Target, a Brix domain-containing protein from unclassified Candidatus Micrarchaeota: MALFVTTSRKPSQLTRRVARFLGRVLGKYENRGKHGLAEVASRADAAGYSRLLLVYERKGNPAELSFYEDNWLEPLVLIRGLKEGGEKKKGKGYSVQGPAWARKLFGEGEGENVLIVEKDRLWFEFNGRKIGPELKIKVVEHGTRIE

Starting antibody Fv: VH: DVQLQESGPSLVKPSQTLSLTCSVTGDSVTSGRWSWIRKFPGNRLEYMGYVRSNGKISYNPSLKSRISITRDTSKNQYYLDLNSVTTEDTATYYCANLRNGYWGQGTLVTVSA VL: DIVLTQSPATLSVTPGNSVSLSCRASQSVMNFLHWYQQKSHESPRLLIKAASSLESGIPSRFSGSGSGTDFTLSINSVETEDFGMYFCQQGLGTPYTFGGGTKLEIK

In silico complex, binder last:
Amino acid sequence: MALFVTTSRKPSQLTRRVARFLGRVLGKYENRGKHGLAEVASRADAAGYSRLLLVYERKGNPAELSFYEDNWLEPLVLIRGLKEGGEKKKGKGYSVQGPAWARKLFGEGEGENVLIVEKDRLWFEFNGRKIGPELKIKVVEHGTRIE
Amino acid sequence: DVQLQESGPSLVKPSQTLSLTCSVTGDSVTSGRWSWIRKFPGNRLEYMGYVRSNGKISYNPSLKSRISITRDTSKNQYYLDLNSVTTEDTATYYCANLRNGYWGQGTLVTVSA
Amino acid sequence: DIVLTQSPATLSVTPGNSVSLSCRASQSVMNFLHWYQQKSHESPRLLIKAASSLESGIPSRFSGSGSGTDFTLSINSVETEDFGMYFCQQGLGTPYTFGGGTKLEIK
């Protein structure tokens, strides 16, 4: 399964970089522009994507990963920290190694890139090497969403 | 121009299966979302379900044990089957693409002994 | 299910006057609120999508506003062709749901 990735409106450069990387590995990235969520969902559907991943921010920093597919999906994934770095993506597709909630949200799939999810962080690997940013996370059931 | 046209019986007996066809021209049933919606006497509209581009189905939980939505991409059609109907299923049935605002003309189906 | 409550149930208006129709959602639907017109023996006609986006071919006297739980459809200078039923519909979460409608009739 592939994800349609975008951001809050008027994102910081940091938030856009994170979202763009997530889109490159997990599916597709598009700029949010001034669109409301209903317009974004319509564009994703027209492009053949059933699930949205939205990277929201607080005070210019990525703060939330929210998933939408015909409803908001649980759990809410808060971003508590960010470490940029890592190598550029080299593989096609992705698989997920982590708890059941992560495999459910990001999708079960196969591919050369590996999303690794632990209790309090997530990152990506290709051929055993870290690629892109590492996110420090907190998982919350029924949390209050930024948007 | 996109057109949707419902076809099927106008009278169905209780306990039988209501079967309808939506024929689509001007667009492909392999792209977007293709829905069934019904309007009861008294102007109440009910979303029944959809089929989307990748073949994924969504049903209204109120109908989940009785409803089936399928498609035939070679004929550019999609279908509604509603099992075990009662007089409460009497309604005008529409096929629709809600995202684009396309609706068929609707077909009245009466469930009566 | 997300319940949409439309008010008033019936609205009588003299052509030329302006009106507003209300739709209230039982929980936030963000901007996933759409407005339809349906005249007797016709299919629903999409007027406004995403709370405020006017569909192509719909007269500019129609407009939509609101977000979250409270939404309004406005008709500036009602014309005789505008009489009929108006429905709101939420598309945020399945099952999608419709309001009970407002009948706009000549006073």

The site is a helix, L37 to A47, the loop after it, and a neighbouring stretch from Y68 to W72. It mixes acidic residues (E39, D45, E69, D70) with a hydrophobic patch (L37, A38, A41, Y68, W72). At the start, VH meets the acids with arginines and a lysine, while VL covers the patch.

Antibody residues always carry VH or VL and are numbered sequentially along each chain; unlabelled residues are the target's. Every structure and outcome here is computed rather than measured. Each design is built on the best one so far, the template, and compared with it.

The first design is VH G32N + VH R52N + VL T94L + VL Y96L. In the template, VH G32 grazes D45, and VH R52 pairs with D45 and rests on S50. VL T94 shares a backbone hydrogen bond with D70, which VL Y96 just reaches. This variant is predicted to bind far less tightly. It yields no reliable pose, so contacts cannot explain the result, though disturbing the surroundings of two aspartates at once is a plausible cause.

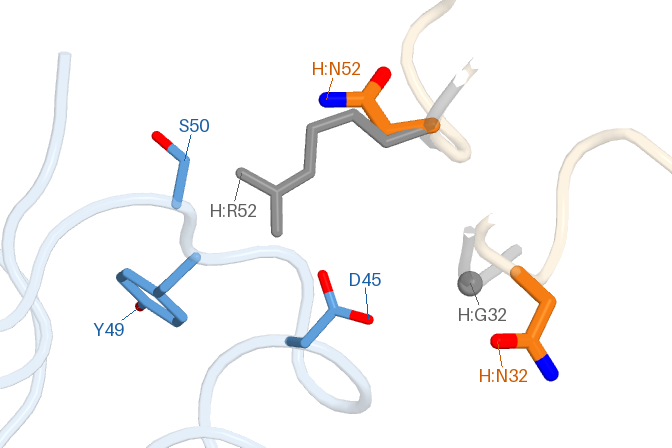
VH R52N and VH G32N are laid onto the template's pose near D45, Y49 and S50, with old side chains gray, new ones orange and target residues blue. Throughout, dashed lines are the polar contacts of just the one model drawn; only those that persist from model to model count as bonds in the text.

Next is VL S53I, in CDR-L2, where the serine only brushes E39. Swap in isoleucine and the Fv ends up a stronger predicted binder, making this the template. The isoleucine packs against E39, probably covering the aliphatic part of the glutamate that serine leaves exposed.

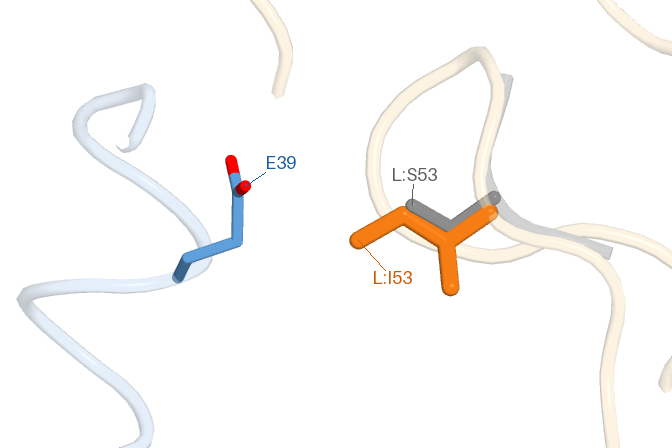
VL S53I is shown beside E39.

VH N54H replaces a CDR-H2 asparagine that skims S50. The result: essentially no change in predicted binding, and the swap is not kept. The histidine finds no lasting partner, suggesting that this position is peripheral.

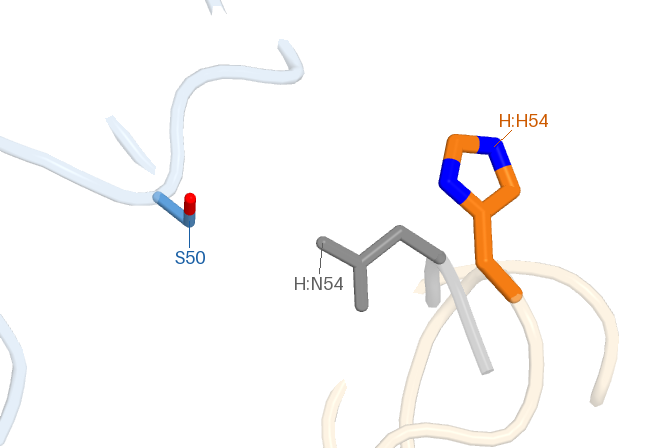
VH N54H is shown beside S50.

VH R99I + VL G93L alters both third CDRs. VH R99 forms a salt bridge with D45 and lies against S42, hydrogen-bonding to its backbone; VL G93 lightly touches D70 and N71. The variant is modelled as binding far less tightly and is dropped. There is no trustworthy pose, but I suspect the cost of facing an aspartate with hydrocarbon instead of a positive charge. The leucine could also contribute.

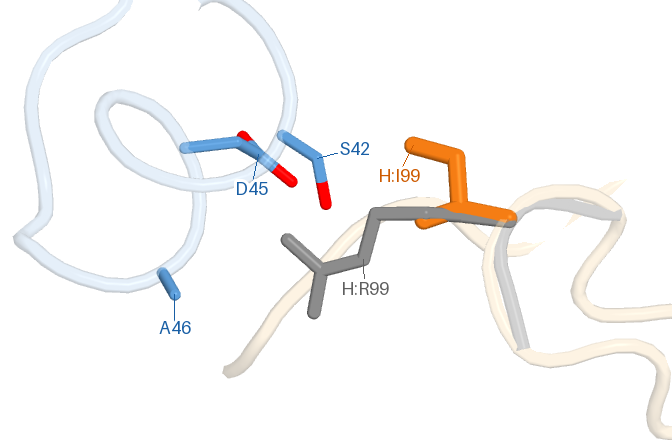
VH R99I is laid onto the template's pose near S42, D45 and A46.

VH N100Q + VL L92F changes the same two loops. VH N100 has no stable contact, while VL L92 leans on Y68 and hydrogen-bonds to it through its own backbone. With these swaps the Fv is expected to bind far more strongly, and both enter the template. The glutamine, one methylene longer, reaches S42 with a hydrogen bond. The phenylalanine keeps the Y68 contacts and spreads onto N71 and W72. Elsewhere, VL T94 trades a hydrogen bond to N71 for packing on D70, and VH R52 loses a salt bridge to D70. Longer reach and a ring among aromatic neighbours could each help, but their shares cannot be separated.

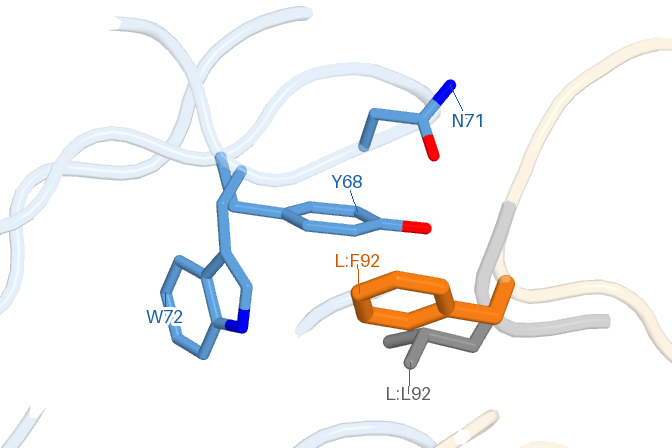
VL L92F is shown with Y68, N71 and W72.

Now take VH G32H + VH R99I + VL N31I + VL F92M. In this template VH G32 bonds backbone to backbone with D45, and VH R99 pairs with both D45 and D70. VL N31 sits against G36 and A38, hydrogen-bonding to E39 and the A38 backbone, while VL F92 covers Y68, N71 and W72. The prediction: a far worse binder, so the template stands. No dependable pose emerges. Neither isoleucine side chain can supply the polar bonds it replaces, which may be part of the reason.

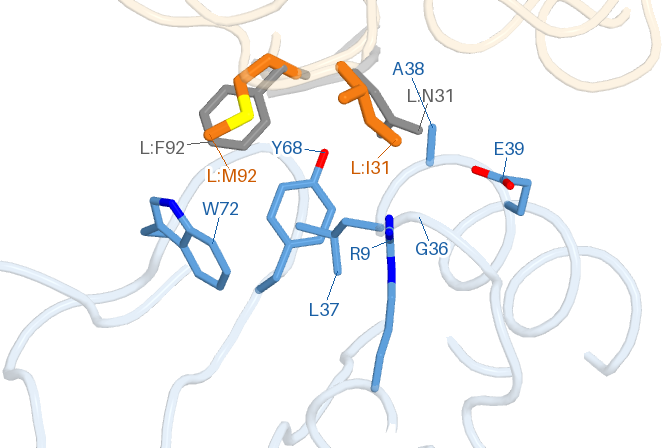
VL F92M and VL N31I are laid onto the template's pose among R9, G36, L37, A38, E39, Y68 and W72.

VH G32S + VL F92W enlarges the glycine bonded to D45 and the ring lying on Y68, N71 and W72. This variant is computed to bind far less tightly and is set aside. Without a credible pose I can only infer crowding: serine may disturb the close backbone approach, or the indole may not fit where a phenyl does.

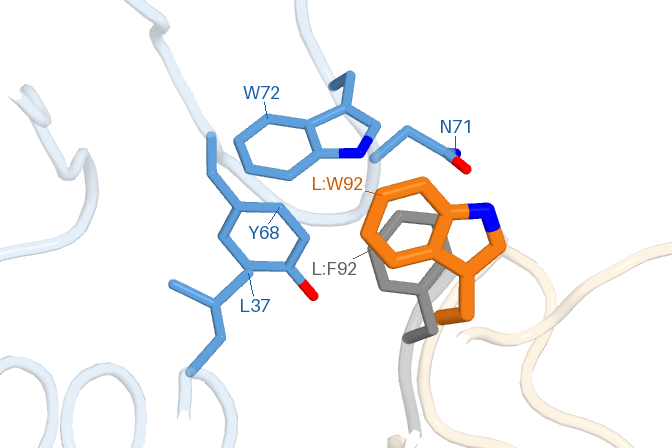
VL F92W is laid onto the template's pose near L37, Y68, N71 and W72.

VL F32T replaces the CDR-L1 ring that rests on L37, A38, A41 and Y68. Put threonine there and the Fv ends up a far weaker predicted binder, so phenylalanine stays. The complex cannot be modelled with confidence, but here a single swap is responsible. Threonine is probably too small and polar to span the patch between the helix and Y68.

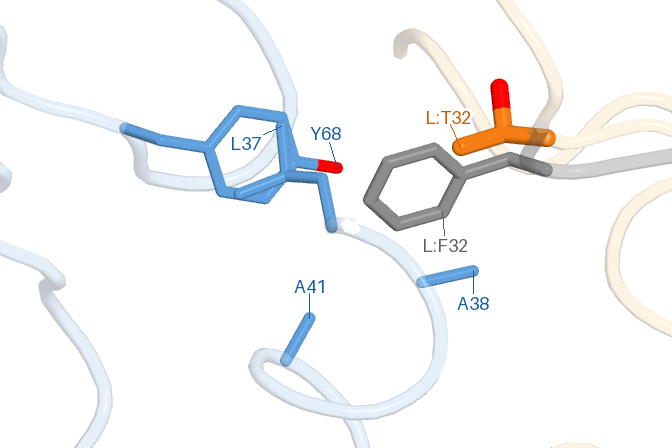
VL F32T is laid onto the template's pose against L37, A38, A41 and Y68.

VL G93Q adds a side chain where glycine grazes D70 and N71. The outcome: about the same predicted binding, and the template is unchanged. The glutamine lies against N71 and hydrogen-bonds to it, a gain perhaps offset by lost hydration and flexibility. Glycine is apparently not required here.

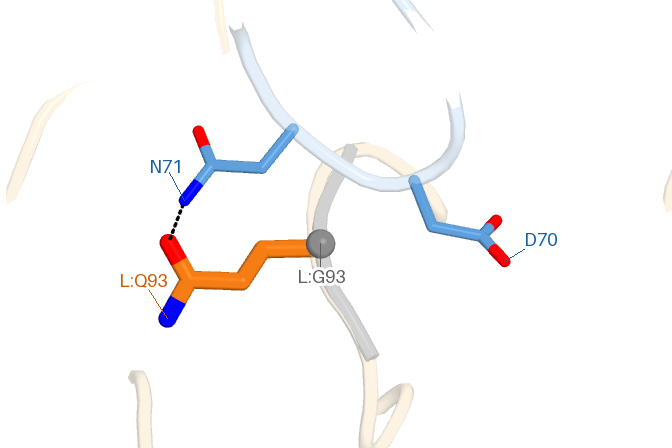
VL G93Q is shown with D70 and N71.

In VH K56M + VL M30K, the outgoing CDR-H2 lysine only skims S50 and E69, whereas the CDR-L1 methionine packs against L37, W72 and E147. The variant is predicted to bind less tightly and is not kept. VH M56 makes no steady contact. VL K30 holds W72 and bonds to the E147 backbone but leaves L37. A charge may suit that hydrophobic edge poorly, although removing one near E69 could matter too.

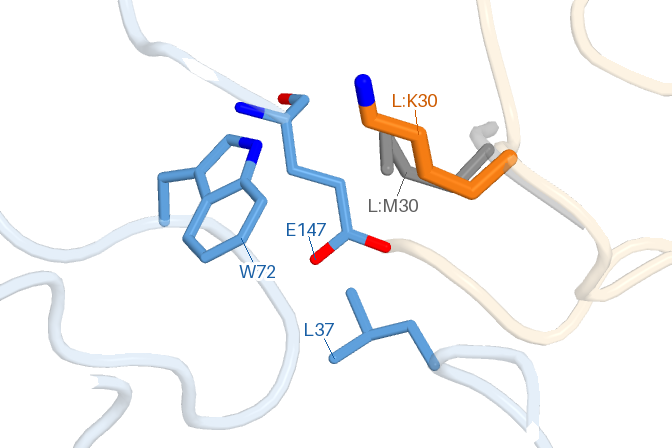
VL M30K is shown with L37, W72 and E147.

Then comes VH G32K + VH Y50A + VH R52N + VL I53H. Beforehand, VH G32 bonds to the D45 backbone, and VH Y50 packs against and hydrogen-bonds to D70. VH R52 pairs with D45 and E69 while touching S50, and VL I53 covers E39. Make these swaps and the modelled binding ends up far weaker, so none is kept. VH K32 lies on D45 and A46 without the backbone bond, and VH N52 retains S50 but offers E69 only a hydrogen bond. VH A50 and VL H53 lose steady contact, VH R33 loses its salt bridge to D45, and VL F92 leaves N71. The damage looks cumulative.

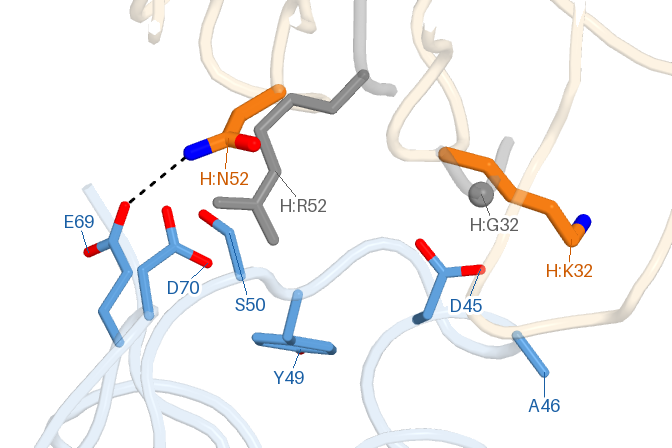
VH R52N and VH G32K are shown with D45, A46, Y49, S50, E69 and D70.

VH S31K + VH R52S + VH I57L + VL G93K also replaces the arginine paired with D45 and E69. Of the others, VH S31 brushes A46, VH I57 has no stable contact, and VL G93 just reaches D70 and N71. The prediction: a better binder, and all four swaps join the template. VH K31 packs against G48 and VL K93 against N71, while VH S52 and VH L57 make no lasting contact. VH R33 gains a hydrogen bond to the S50 backbone, and VH S53 settles on G48 and bonds to its backbone, though VL M30 leaves L37. Perhaps the small serine lets its neighbours approach, while the lysines maintain positive charge near an acidic surface. No single swap can be credited, but the arginine is dispensable in this setting.

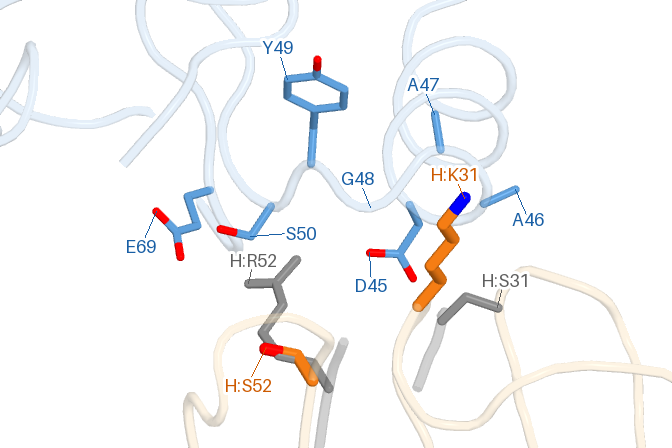
VH S31K and VH R52S are shown with D45 through S50 and E69.

Consider VH R33L + VL N31Q + VL G91T + VL Y96F. VH R33, in CDR-H1, forms salt bridges with D45 and D70 and bonds to the S50 backbone. VL N31 hydrogen-bonds to A38 and E39, VL G91 grazes Y68, and VL Y96 hydrogen-bonds to D70. This variant is expected to bind far less tightly and is discarded. All four new residues make only glancing contact. VL M30 regains L37 and VL T94 its backbone bond to D70, but VH R99 loses a bond to S42 and VL A50 leaves E39. Stripping out so many polar interactions is the likely cause.

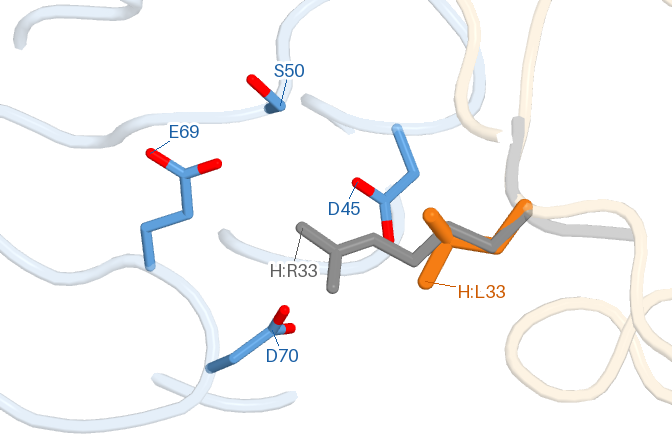
VH R33L is shown with D45, S50, E69 and D70.

VH Y50F + VH K56G + VL G91P + VL T94R centres on D70. VH Y50 hydrogen-bonds to it, VL T94 rests on it, and VH K56 now pairs with both it and E69; VL G91 skims Y68. Swap these in and the Fv ends up a far weaker predicted binder, leaving the template in place. VH F50 still packs against D70 but lacks the bonding hydroxyl, VH G56 merely brushes N71, and VL P91 has no steady contact. VL R94 bonds to Y68 and the D70 backbone, but the whole pose has changed. Losing the bonds to E69 and D70, or stiffening CDR-L3 with proline, may unseat the original arrangement.

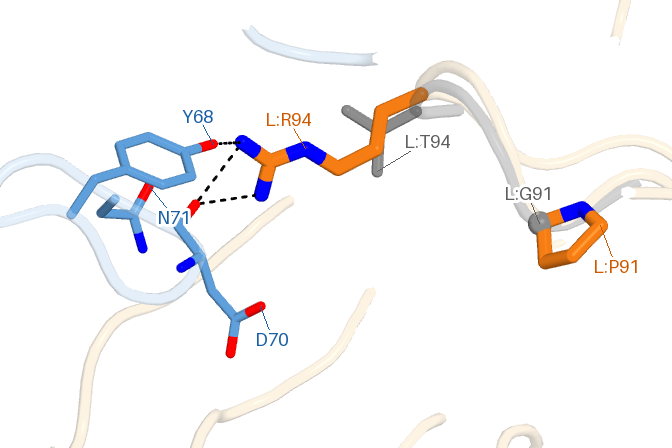
VL T94R and VL G91P are shown near Y68, D70 and N71, with the template laid onto the variant's pose.

The best design carries VH S31K + VH R52S + VH I57L + VH N100Q + VL S53I + VL L92F + VL G93K. Its interface is modelled with confidence, and it is predicted to bind far more tightly than the starting Fv.

Its sequence: VH: DVQLQESGPSLVKPSQTLSLTCSVTGDSVTKGRWSWIRKFPGNRLEYMGYVSSNGKLSYNPSLKSRISITRDTSKNQYYLDLNSVTTEDTATYYCANLRQGYWGQGTLVTVSA VL: DIVLTQSPATLSVTPGNSVSLSCRASQSVMNFLHWYQQKSHESPRLLIKAASILESGIPSRFSGSGSGTDFTLSINSVETEDFGMYFCQQGFKTPYTFGGGTKLEIK

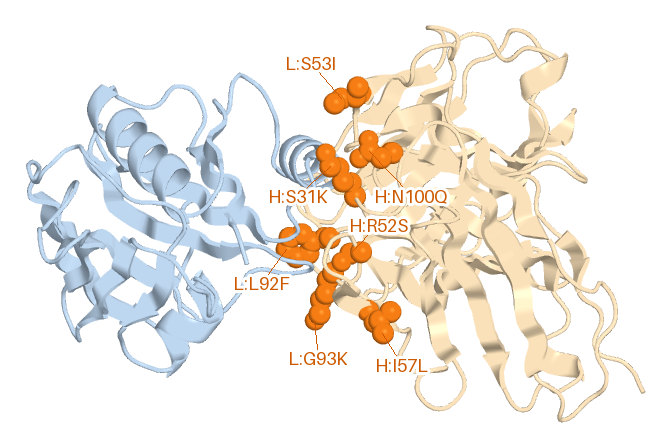
The final complex is shown with the target pale blue, the Fv pale orange and the side chains that differ from the start as orange spheres.

The predictions favor a binder that surrounds D45, E69 and D70 with positive charges and hydrogen-bond donors: arginines at VH 33 and VH 99, lysine at VH 56, and tyrosines at VH 50 and VL 96. On the hydrophobic patch they favor phenylalanines at VL 32 and VL 92, with methionine at VL 30 nearby. Along the helix they favor VL N31 for A38 and E39, VL I53 against E39, VH Q100 for S42, and VH G32 beside the D45 backbone. Among these, only VL F32 and VL I53 are supported by single swaps; the rest rely on contacts and combined changes.

VH 54 and VL 93 look more tolerant, and an extra contact need not improve predicted binding. The changes to avoid are shrinking VL F32 and, with less certainty, enlarging VH G32, putting tryptophan at VL 92, or replacing the polar partners of D45 and D70 with hydrophobic side chains.